This nanobody, a small single-domain antibody, sits against its target, a peptidylprolyl isomerase, through all three of its binding loops (CDR1, CDR2 and CDR3) and part of its framework. Enzymes of this family help proteins fold by flipping the peptide bonds that precede proline. Every structure and binding effect described here is a computed prediction; nothing has been measured in the laboratory. Residues are numbered sequentially along each chain as shown.

Target sequence: MFRTSITRIARFNQLTPSISTIRPFSQTVARMTIPSLPGLQVEVTQEGSGVETKRGDTIDVHYTGTLTDGKKFDSSRDRNSPLTFTVGSGQVIKGWDEGLLGMKVGEKRILTIAPALGYGARGVGGVIPPNATLIFDTELVAIK

Starting nanobody: EVQLVESGGGLVQAGGSLRLSCVASGIIFTLRIVAWYRQPPGNERDWVATISGGDTEYADSVKGRFTVSRDNAKNTLYLQMNSLEPEDTATYYCWDPIQEIWGQGTLVTVSS

Structure prediction before any mutation:
Amino acid sequence: MFRTSITRIARFNQLTPSISTIRPFSQTVARMTIPSLPGLQVEVTQEGSGVETKRGDTIDVHYTGTLTDGKKFDSSRDRNSPLTFTVGSGQVIKGWDEGLLGMKVGEKRILTIAPALGYGARGVGGVIPPNATLIFDTELVAIK
Amino acid sequence: EVQLVESGGGLVQAGGSLRLSCVASGIIFTLRIVAWYRQPPGNERDWVATISGGDTEYADSVKGRFTVSRDNAKNTLYLQMNSLEPEDTATYYCWDPIQEIWGQGTLVTVSS
């Protein structure tokens, strides 16, 4: 049965290998709208301020994407230029379209994205293996 | 509506060159990882080249001969094919992994 849960759920320290590394870099993360979807884990690592992103917003995001073995496959930070796109519109992988909702400027999130919300069973030749779980370290730079 | 349209295929002699284009509508190539695949007659589709951000990757069989690139202003993906061999004969497709869509393909025939 497909599970779509759009609810405010308490944040879990359910990051396998990283559960012992919980180190808040700033203040305690307050309760906020956190996307909940099978195959998507969202960890808020830095709180932002202001309004939350919603579907249809044009946003600027910095990111670093890695595979579960730590291999980096893409980063806007390497280009010194955030990615600008309309969230919730299918311009990016499903894990991003859901995982970057409810986000405030300055907020940072680690998204762990199962293949069904990323690049699926096919992957992308030479870059994303078949059935890859993706890890994105993201920061919301602006809502335009 | 998302649409990918390949062009630039044709008949070329071995050792020749062609440049393929893929124009996209309804998606923005710079926001995603995109790739070229090819399907030789009677065979499965094989990966050719991928572009992600500023980085490129190539199948071993085409490395050094093919170059993938894109023009962000024209929302167009290119495949420059040099030193073509008869084994490069195939229908070439651009592919968007997010929408899981292929273009209609453009046929390249390399004669000896």
């Amino acid at each position: 049965m497909f599970r779509t849960s759009i609810t405010r759920i308490a944040r879990f320290n359910q990051l396998t290998p990283s559960i012992s590394t919980i180190r808040p870099f700033s203040q305690t993360v307050a309760r906020m709208t956190i996307p909940s979807l099978p195959g998507l884990q969202v960890e808020v690592t830095q709180e932002g301020s202001g309004v939350e992103t919603k579907r249809g917003d044009t946003i600027d995001v910095h990111y670093t994407g890695t595979l579960t073995d730590g291999k980096k496959f893409d980063s806007s930070r390497d280009r010194n230029s955030p990615l600008t796109f309309t969230v919730g519109s299918g311009q990016v992988i499903k894990g991003w379209d859901e995982g970057l909702l409810g986000m405030k400027v300055g907020e940072k999130r680690i998204l762990t994205i199962a293949p069904a919300l990323g690049y699926g069973a096919r992957g992308v030749g030479g870059v994303i293996p078949p059935n890859a779980t993706l890890i994105f370290d993201t920061e919301l730079v602006a809502i335009k | 509506e998302v649409q990918l349209v390949e062009s630039g295929g044709g008949l070329v002699q071995a050792g020749g060159s062609l440049r393929l284009s893929c124009v996209a509508s309804g998606i923005i190539f710079t926001l995603r990882i995109v790739a070229w695949y090819r399907q030789p007659p009677g065979n499965e589709r094989d990966w050719v080249a991928t572009i992600s951000g500023g980085d490129t990757e190539y199948a071993d069989s085409v490395k050094g001969r093919f170059t993938v690139s894109r023009d962000n202003a024209k929302n167009t993906l290119y495949l420059q094919m040099n030193s073509l061999e008869p084994e490069d004969t195939a229908t070439y497709y651009c592919w968007d992994p997010i929408q899981e869509i292929w273009g209609q393909g453009t046929l390249v025939t390399v004669s000896s």

In the starting model, CDR1 places Leu31 on the target's Leu83, Phe85 and Gln91, and Ile33 on its Tyr119, Val124 and Ile128. From CDR2, Thr50 hydrogen-bonds to the backbone of the target's Gly125 and packs on Val127, which Glu57 also touches. The framework residue Trp47 hydrogen-bonds to the same Gly125 backbone and covers Gly125 and Gly126. In CDR3, Trp95 lies on the target's Arg122 and Val124, Pro97 on Tyr119 and Val124, and Ile98 on Val92 and Ile93, while Gln99 hydrogen-bonds to the backbone of Gly90. This design is the first reference, and all substitutions below are in the nanobody.

## Mutant 1: positions 95 and 98

Problem: Do Trp95 to Glu and Ile98 to Tyr, made together in CDR3, strengthen how the binder holds onto the target?

Solution: No, binding is predicted to get much weaker, and the reference stays as it is. Trp95 packs on the target's Arg122 and Val124; Glu95 instead forms a salt bridge with Arg122. Ile98 rests on Val92 and Ile93, whereas Tyr98 keeps Ile93, reaches Gly118 and Tyr119, and hydrogen-bonds to the backbone of Lys94. Pro97 loses its packing on Tyr119, and Gln99 its hydrogen bond to Gly90. A likely reason is that one charge pair does not repay the loss of a large aromatic surface, though the two substitutions are not separated.

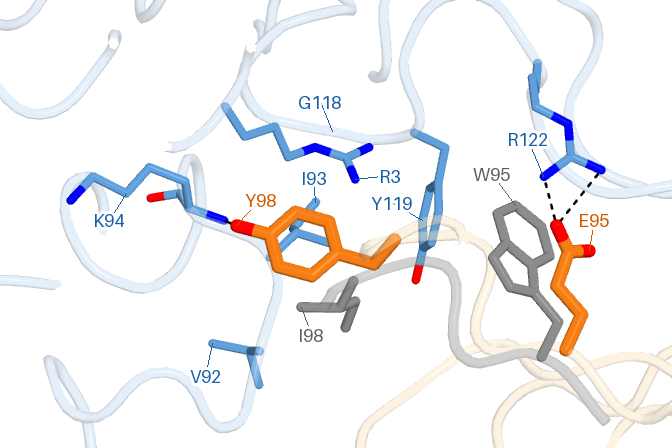
Trp95 to Glu and Ile98 to Tyr, with the old side chains in gray, the new ones in orange and the target's residues, including Val92, Ile93, Tyr119 and Arg122, in blue. In every panel, a dashed line is a polar contact in that particular model; the text counts only contacts that most of the models share.

## Mutant 2: positions 28, 32, 53 and 97

Problem: I wonder if you could help me understand the effect of Ile28 to Val, Arg32 to Lys, Gly53 to Arg and Pro97 to Gln on how well the binder recognises the target.

Solution: Recognition is predicted to suffer badly, so the reference is kept. Before the change, Ile28 and Arg32 make only light contact near the target's Gln91, Gly53 lies close to Asp74 and Arg79, and Pro97 packs firmly on Tyr119 and Val124. The mutant has no reliable modelled placement, so its new contacts cannot be read. Arg53 may contribute by bringing a positive charge near the target's positive Arg79, but four substitutions arrive together and none can be blamed alone.

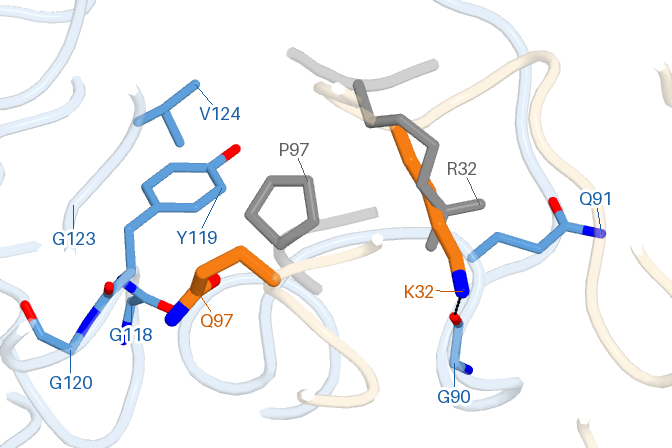
Arg32 to Lys and Pro97 to Gln, shown near the target's Gly90, Gln91, Tyr119 and Val124.

## Mutant 3: position 50

Problem: Tag the Thr50 to Asp variant with one of: better, worse, tie.

Solution: Worse, and by a wide margin in the prediction; the reference is unchanged. Thr50, in CDR2, does two jobs: its side chain hydrogen-bonds to the backbone of the target's Gly125 and packs on Val127. With Asp50 the model no longer settles on a dependable arrangement. This is a single substitution, so the effect belongs to position 50. The likely trouble is a negative charge placed where a small, neutral side chain sits against greasy Val127.

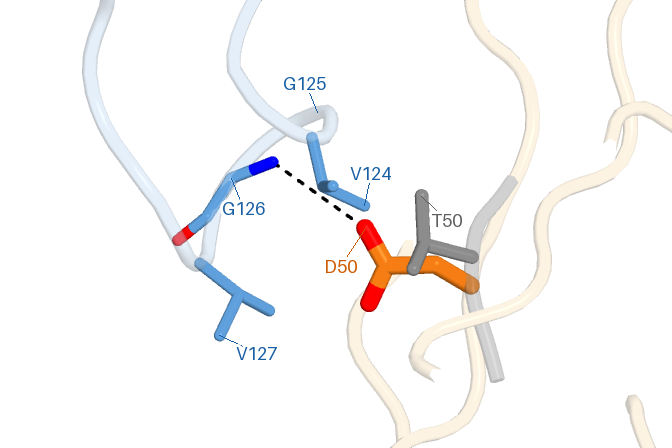
Thr50 to Asp, beside the target's Val124, Gly125, Gly126 and Val127.

## Mutant 4: positions 50 and 98

Problem: How is the thermodynamic favourability of binding affected by Thr50 to Pro together with Ile98 to Phe?

Solution: It is predicted to go down sharply, and the reference stands. Thr50 again gives up its hydrogen bond to the Gly125 backbone and its packing on Val127, and Ile98 its place on the target's Val92 and Ile93. No trustworthy pose replaces them. Proline's side chain cannot hydrogen-bond, which plausibly hurts at position 50, but the share owed to Phe98 remains unknown.

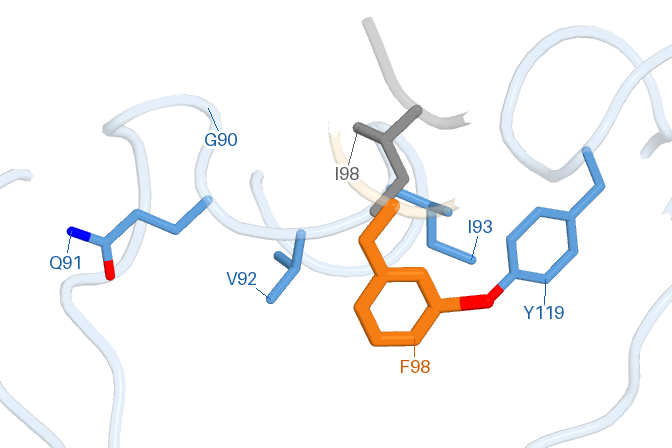
Ile98 to Phe, near the target's Gln91, Val92, Ile93 and Tyr119.

## Mutant 5: position 33

Problem: Does the Ile33 to Phe variant enhance binding of the binder to the target?

Solution: Yes, it is predicted to enhance binding, and Phe33 is carried forward in the new reference. Ile33, in CDR1, packs on the target's Tyr119, Val124 and Ile128. Phe33 keeps all three and adds Phe73, Asp74 and Val127, while Trp95 loses its contact with Val124. The larger, nonpolar aromatic ring probably fills this mostly greasy site more fully, and as the only substitution it accounts for the gain.

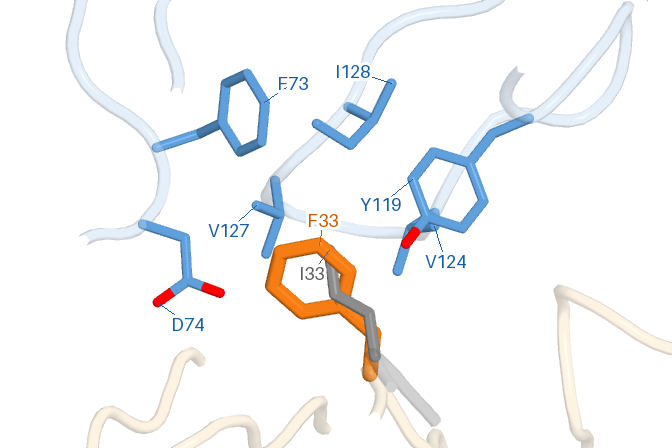
Ile33 to Phe, among the target's Phe73, Asp74, Tyr119, Val124, Val127 and Ile128.

## Mutant 6: positions 30 and 50

Problem: Do Thr30 to Leu and Thr50 to Val strengthen how the binder holds onto the target?

Solution: No, binding is predicted to become far weaker, and the Phe33 reference is retained. Thr30 only grazes the target's Leu83, so little contact is at stake there. Thr50 holds the Gly125 backbone and Val127, and the mutant offers no clear pose in which to see what Val50 does. Valine is close to threonine in size but has no hydroxyl, so a lost hydrogen bond is a reasonable suspect, with Leu30 not excluded.

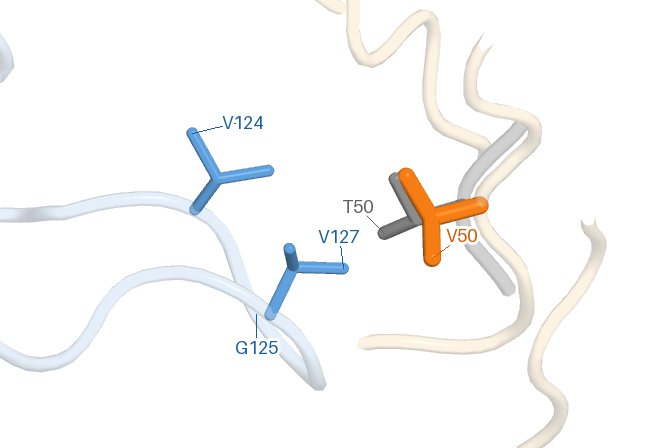
Thr50 to Val, beside the target's Val124, Gly125 and Val127.

## Mutant 7: positions 53 and 100

Problem: I wonder if you could help me understand the effect of Gly53 to Ser and Glu100 to Gln on how well the binder recognises the target.

Solution: Recognition looks essentially the same in the prediction, so the reference does not change. Gly53 lies lightly against the target's Arg79; Ser53 packs on that arginine and hydrogen-bonds to it. Glu100 has no steady partner, and Gln100 merely brushes Gly118, Tyr119 and Gly120. The new polar contact may simply be too modest to shift the balance.

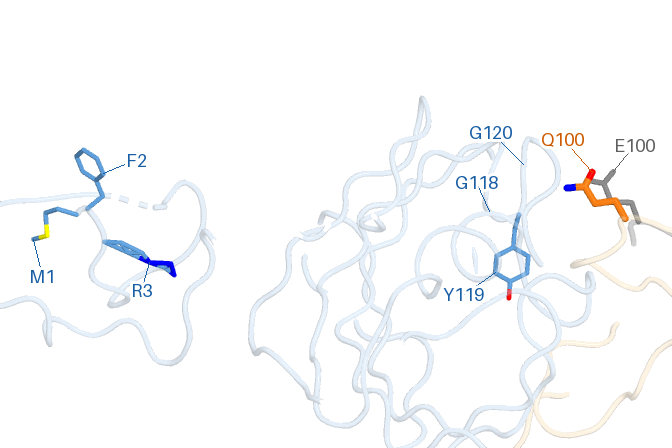
Glu100 to Gln, near the target's Gly118, Tyr119 and Gly120.

## Mutant 8: positions 32, 97, 99 and 100

Problem: Tag the variant carrying Arg32 to Asn, Pro97 to Ala, Gln99 to His and Glu100 to Pro with one of: better, worse, tie.

Solution: Better, by prediction, and all four substitutions join Phe33 in the new reference. The nanobody shifts its pose. Asn32 now packs on the target's Arg79, where Arg32 had only light contact with Gly90 and Gln91. Ala97 still covers Tyr119 and Val124 and adds a hydrogen bond from its own backbone to Tyr119. His99 hydrogen-bonds to the backbone of Gln91 instead of Gly90, and Pro100 packs on Val92. Ser52 gains a hydrogen bond to the Phe73 backbone, and Trp95 reaches Tyr119 and Val124, while Leu31, Phe33 and Ile98 each lose a contact. Removing a positive charge near Arg79 may help, but the gain belongs to the group.

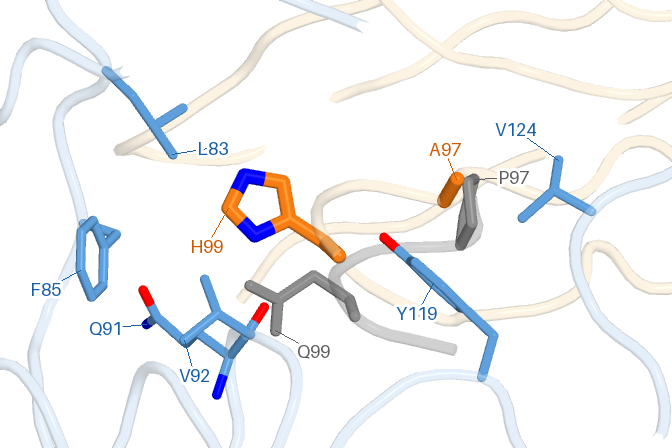
Pro97 to Ala and Gln99 to His, with the old binder laid onto the new pose, near the target's Gln91, Val92, Tyr119 and Val124.

## Mutant 9: positions 33, 50, 52 and 97

Problem: How is the thermodynamic favourability of binding affected by Phe33 to Met, Thr50 to Ser, Ser52 to Leu and Ala97 to Ser?

Solution: It is predicted to drop steeply, and the reference is untouched. All four positions are in use beforehand: Phe33 in its greasy site, Thr50 on Gly125 and Val127, Ser52 on the Phe73 backbone, and Ala97 on Tyr119 and Val124. The mutant's placement is too uncertain to show what replaces these contacts. Met33 is nonpolar but lacks an aromatic ring, which may matter; the bundle cannot settle it.

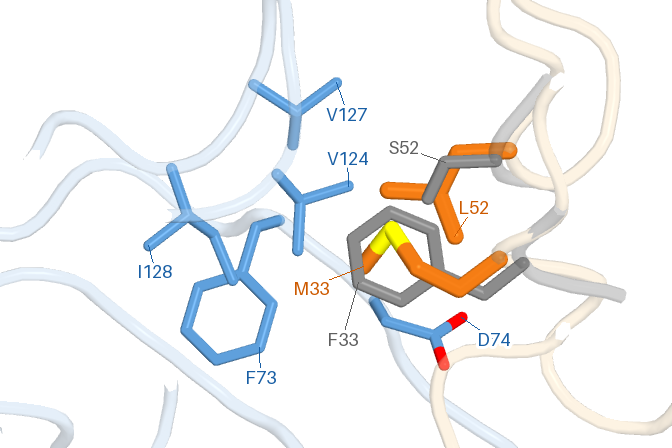
Phe33 to Met and Ser52 to Leu, with the variant laid onto the earlier design's pose, near the target's Phe73, Asp74, Val124, Val127 and Ile128.

## Mutant 10: positions 52 and 53

Problem: Does the variant with Ser52 to Val and Gly53 to Asp enhance binding of the binder to the target?

Solution: Yes, the prediction is that it enhances binding, and both substitutions enter the reference. Val52 trades the hydrogen bond to the Phe73 backbone for packing on the target's Asp74 and Val127. Gly53 has no steady contact, whereas Asp53 packs on Arg79 and forms a salt bridge with it, despite sitting near the like-charged Asp74. Trp102 also comes to rest on Arg122. Opposite charges at Asp53 and Arg79 offer a sensible explanation, although Val52 may share the credit.

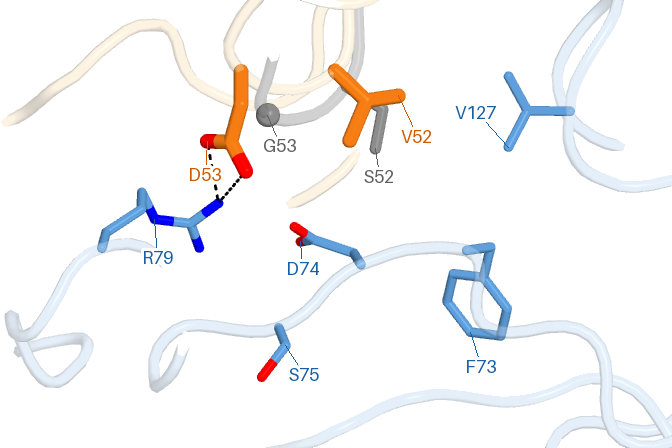
Ser52 to Val and Gly53 to Asp, near the target's Phe73, Asp74, Arg79 and Val127.

## Mutant 11: positions 52, 53, 99 and 100

Problem: Do Val52 to Ser, Asp53 to Ser, His99 to Gln and Pro100 to Gln strengthen how the binder holds onto the target?

Solution: No, binding is predicted to get weaker, and the reference holds. Ser52 has no steady contact in place of Val52's packing on Asp74 and Val127. Ser53 keeps only a hydrogen bond to Arg79, without the salt bridge. Gln99 returns to the Gly90 backbone, and Gln100 gives up Val92 for the backbone of Tyr119. The pose moves, and Leu31 regains Leu83 and Phe85, yet Asn32 loses Arg79 and Phe33 loses Ile128. Losing the charge pair is a plausible part of the cost, shared among four substitutions.

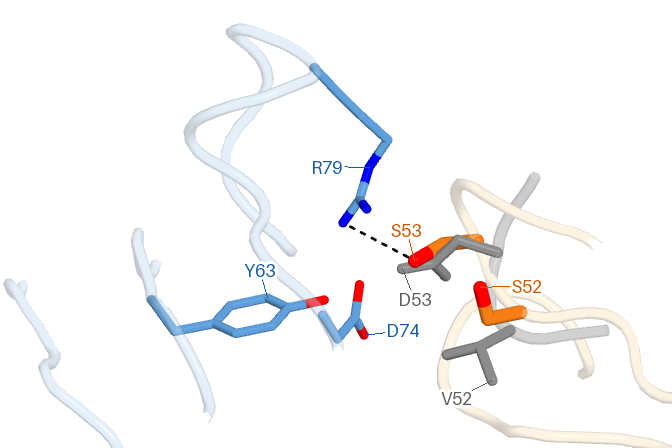
Val52 to Ser and Asp53 to Ser, with the old binder laid onto the new pose, near the target's Tyr63, Asp74 and Arg79.

## Mutant 12: positions 32 and 57

Problem: I wonder if you could help me understand the effect of Asn32 to Asp and Glu57 to Tyr on how well the binder recognises the target.

Solution: Recognition is predicted to be much as before, so neither substitution is kept. Asp32 still packs on the target's Arg79 and adds a salt bridge, while Tyr57 extends Glu57's packing on Gly126 to Val127. Against this, Phe33 loses Phe73 and Val52 loses Val127. The gains and losses may cancel, and Arg79 already has a charged partner in Asp53.

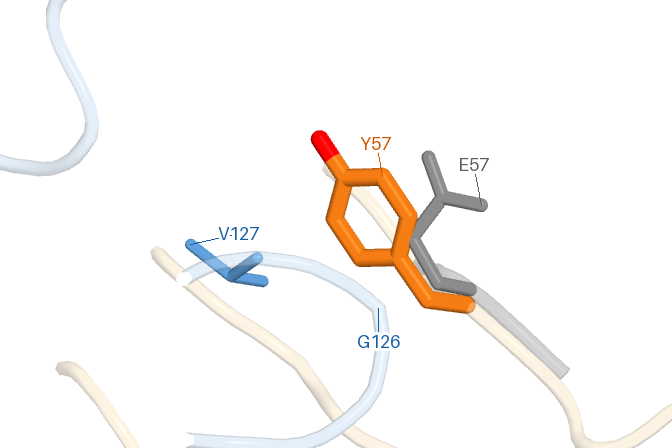
Glu57 to Tyr, beside the target's Gly126 and Val127.

## Mutant 13: positions 33, 34, 53 and 100

Problem: Tag the variant with Phe33 to Tyr, Val34 to Met, Asp53 to Gly and Pro100 to Gln with one of: better, worse, tie.

Solution: Worse, with a large predicted loss, and the reference remains. Tyr33 keeps Val124 and Val127 and touches Tyr119, but gives up Phe73, Asp74 and Ile128. Gly53 has no steady contact, so the salt bridge to Arg79 disappears. Gln100 swaps Val92 for the Tyr119 backbone, and position 34 touches nothing steadily either way. In the shifted pose, Val52 also loses both of its contacts. Tyrosine's polar hydroxyl may suit the greasy site poorly, but its effect is not isolated.

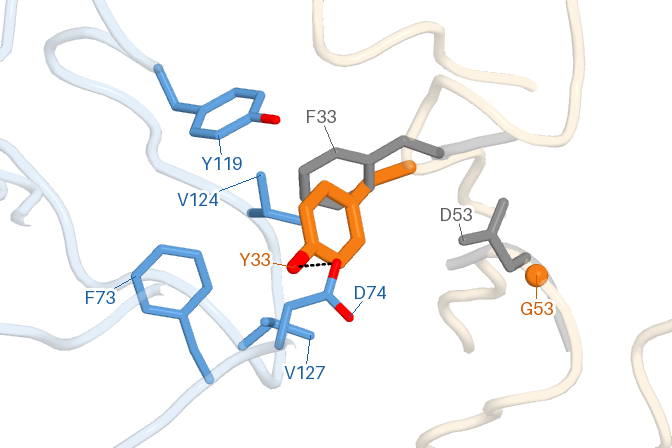
Phe33 to Tyr and Asp53 to Gly, with the old binder laid onto the new pose, near the target's Phe73, Asp74, Tyr119, Val124 and Val127.

## Mutant 14: positions 27, 33, 97 and 99

Problem: How is the thermodynamic favourability of binding affected by Ile27 to Leu, Phe33 to Gly, Ala97 to Ser and His99 to Ser?

Solution: It is predicted to fall heavily, and the reference carries on. Ile27 barely meets the target's Gln91, but Phe33 is a broad contact, Ala97 holds Tyr119 and Val124, and His99 hydrogen-bonds to the Gln91 backbone. The model cannot place the mutant with confidence. Glycine has no side chain to fill the space left by Phe33, a probable but unseparated cause.

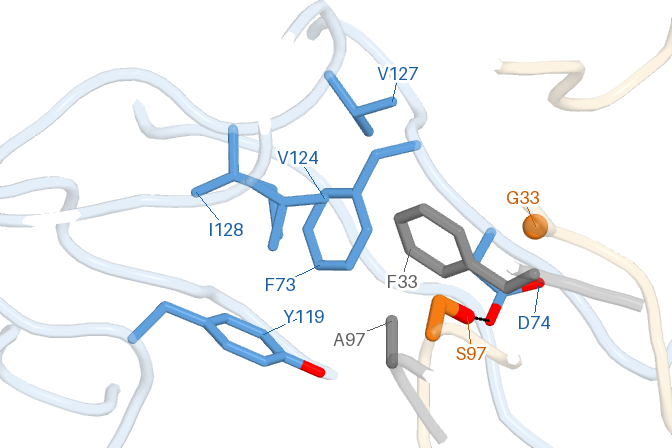
Phe33 to Gly and Ala97 to Ser, near the target's Phe73, Asp74, Tyr119, Val124, Val127 and Ile128.

## Mutant 15: positions 34 and 99

Problem: Does the variant with Val34 to Met and His99 to Asn enhance binding of the binder to the target?

Solution: No, binding is predicted to be practically unaltered, and the reference stays. Neither Val34 nor Met34 has a steady target contact. His99 hydrogen-bonds to the Gln91 backbone, while Asn99 packs on Gln91 instead, and Ala97 loses its packing on Val124. Position 99 apparently tolerates another polar side chain that stays at Gln91.

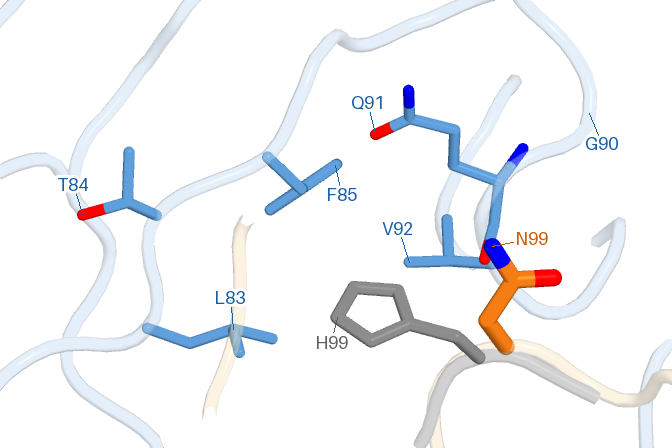
His99 to Asn, near the target's Phe85, Gly90, Gln91 and Val92.

## Mutant 16: positions 33 and 100

Problem: Do Phe33 to Gly and Pro100 to Ser strengthen how the binder holds onto the target?

Solution: No, binding is predicted to weaken greatly, and the reference is not replaced. Gly33 barely meets Tyr119 and Val124, where Phe33 packs on five target residues, and Ser100 loses Val92. The pose shifts: Trp95 moves from Tyr119 to Arg122, Asn32 leaves Arg79, Tyr37 loses its hydrogen bond to the Gly125 backbone, and Asp55 comes close to the like-charged Asp74. The missing aromatic side chain is the likeliest cause, though Ser100 may add to it.

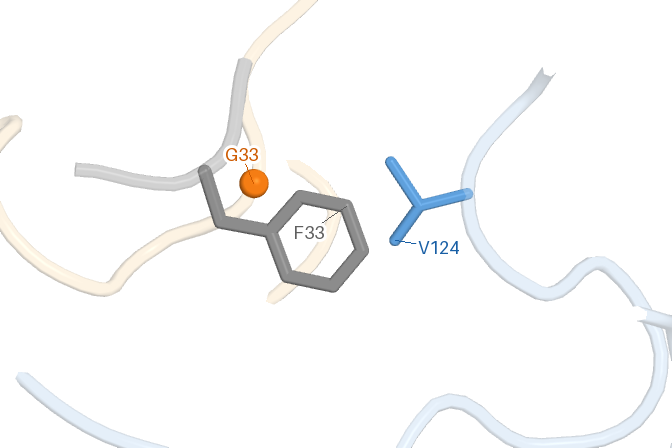
Phe33 to Gly, with the old binder laid onto the new pose, near the target's Val124.

## The final design and what this target wants

The best design overall is mutant 10, predicted to bind far better than the starting nanobody. It carries Arg32 to Asn, Ile33 to Phe, Ser52 to Val, Gly53 to Asp, Pro97 to Ala, Gln99 to His and Glu100 to Pro.

Final nanobody: EVQLVESGGGLVQAGGSLRLSCVASGIIFTLNFVAWYRQPPGNERDWVATIVDGDTEYADSVKGRFTVSRDNAKNTLYLQMNSLEPEDTATYYCWDAIHPIWGQGTLVTVSS

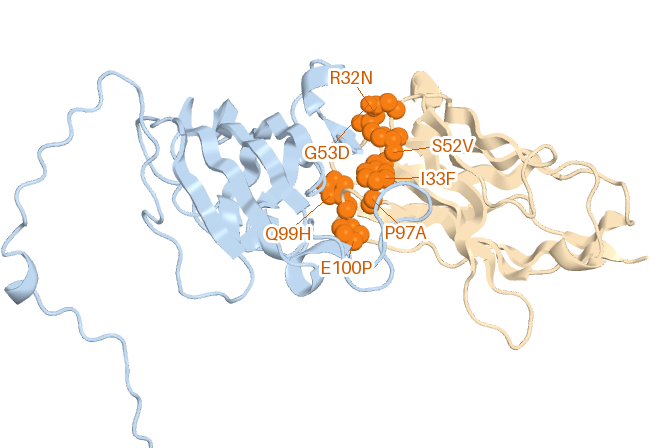
The whole final complex, with the target in pale blue, the binder in pale orange and the side chains that differ from the start as orange spheres.

The predictions favor a large, nonpolar aromatic side chain at position 33, set among the target's Phe73, Val124, Val127 and Ile128. Phe33 is the clearest single gain; Gly, Met and Tyr appear only in losing combinations. Position 50 favors Thr, which is small, neutral and able to hydrogen-bond to the Gly125 backbone while packing on Val127. Asp fails there alone, and Pro, Val and Ser fail in company.

Near the target's Arg79, the predictions favor an acidic residue at position 53, with nonpolar Val beside it at 52. Ser53 makes little difference in one pair, and added positive charge is best avoided. Asn suits position 32, where Asp brings no clear benefit.

In CDR3, the advice is to keep Trp95 and Ile98, since their replacements appear only in poorly predicted combinations. Small Ala97, a polar residue at 99 that stays at Gln91, and Pro100 against Val92 all belong to the best design, but their separate contributions remain unproven.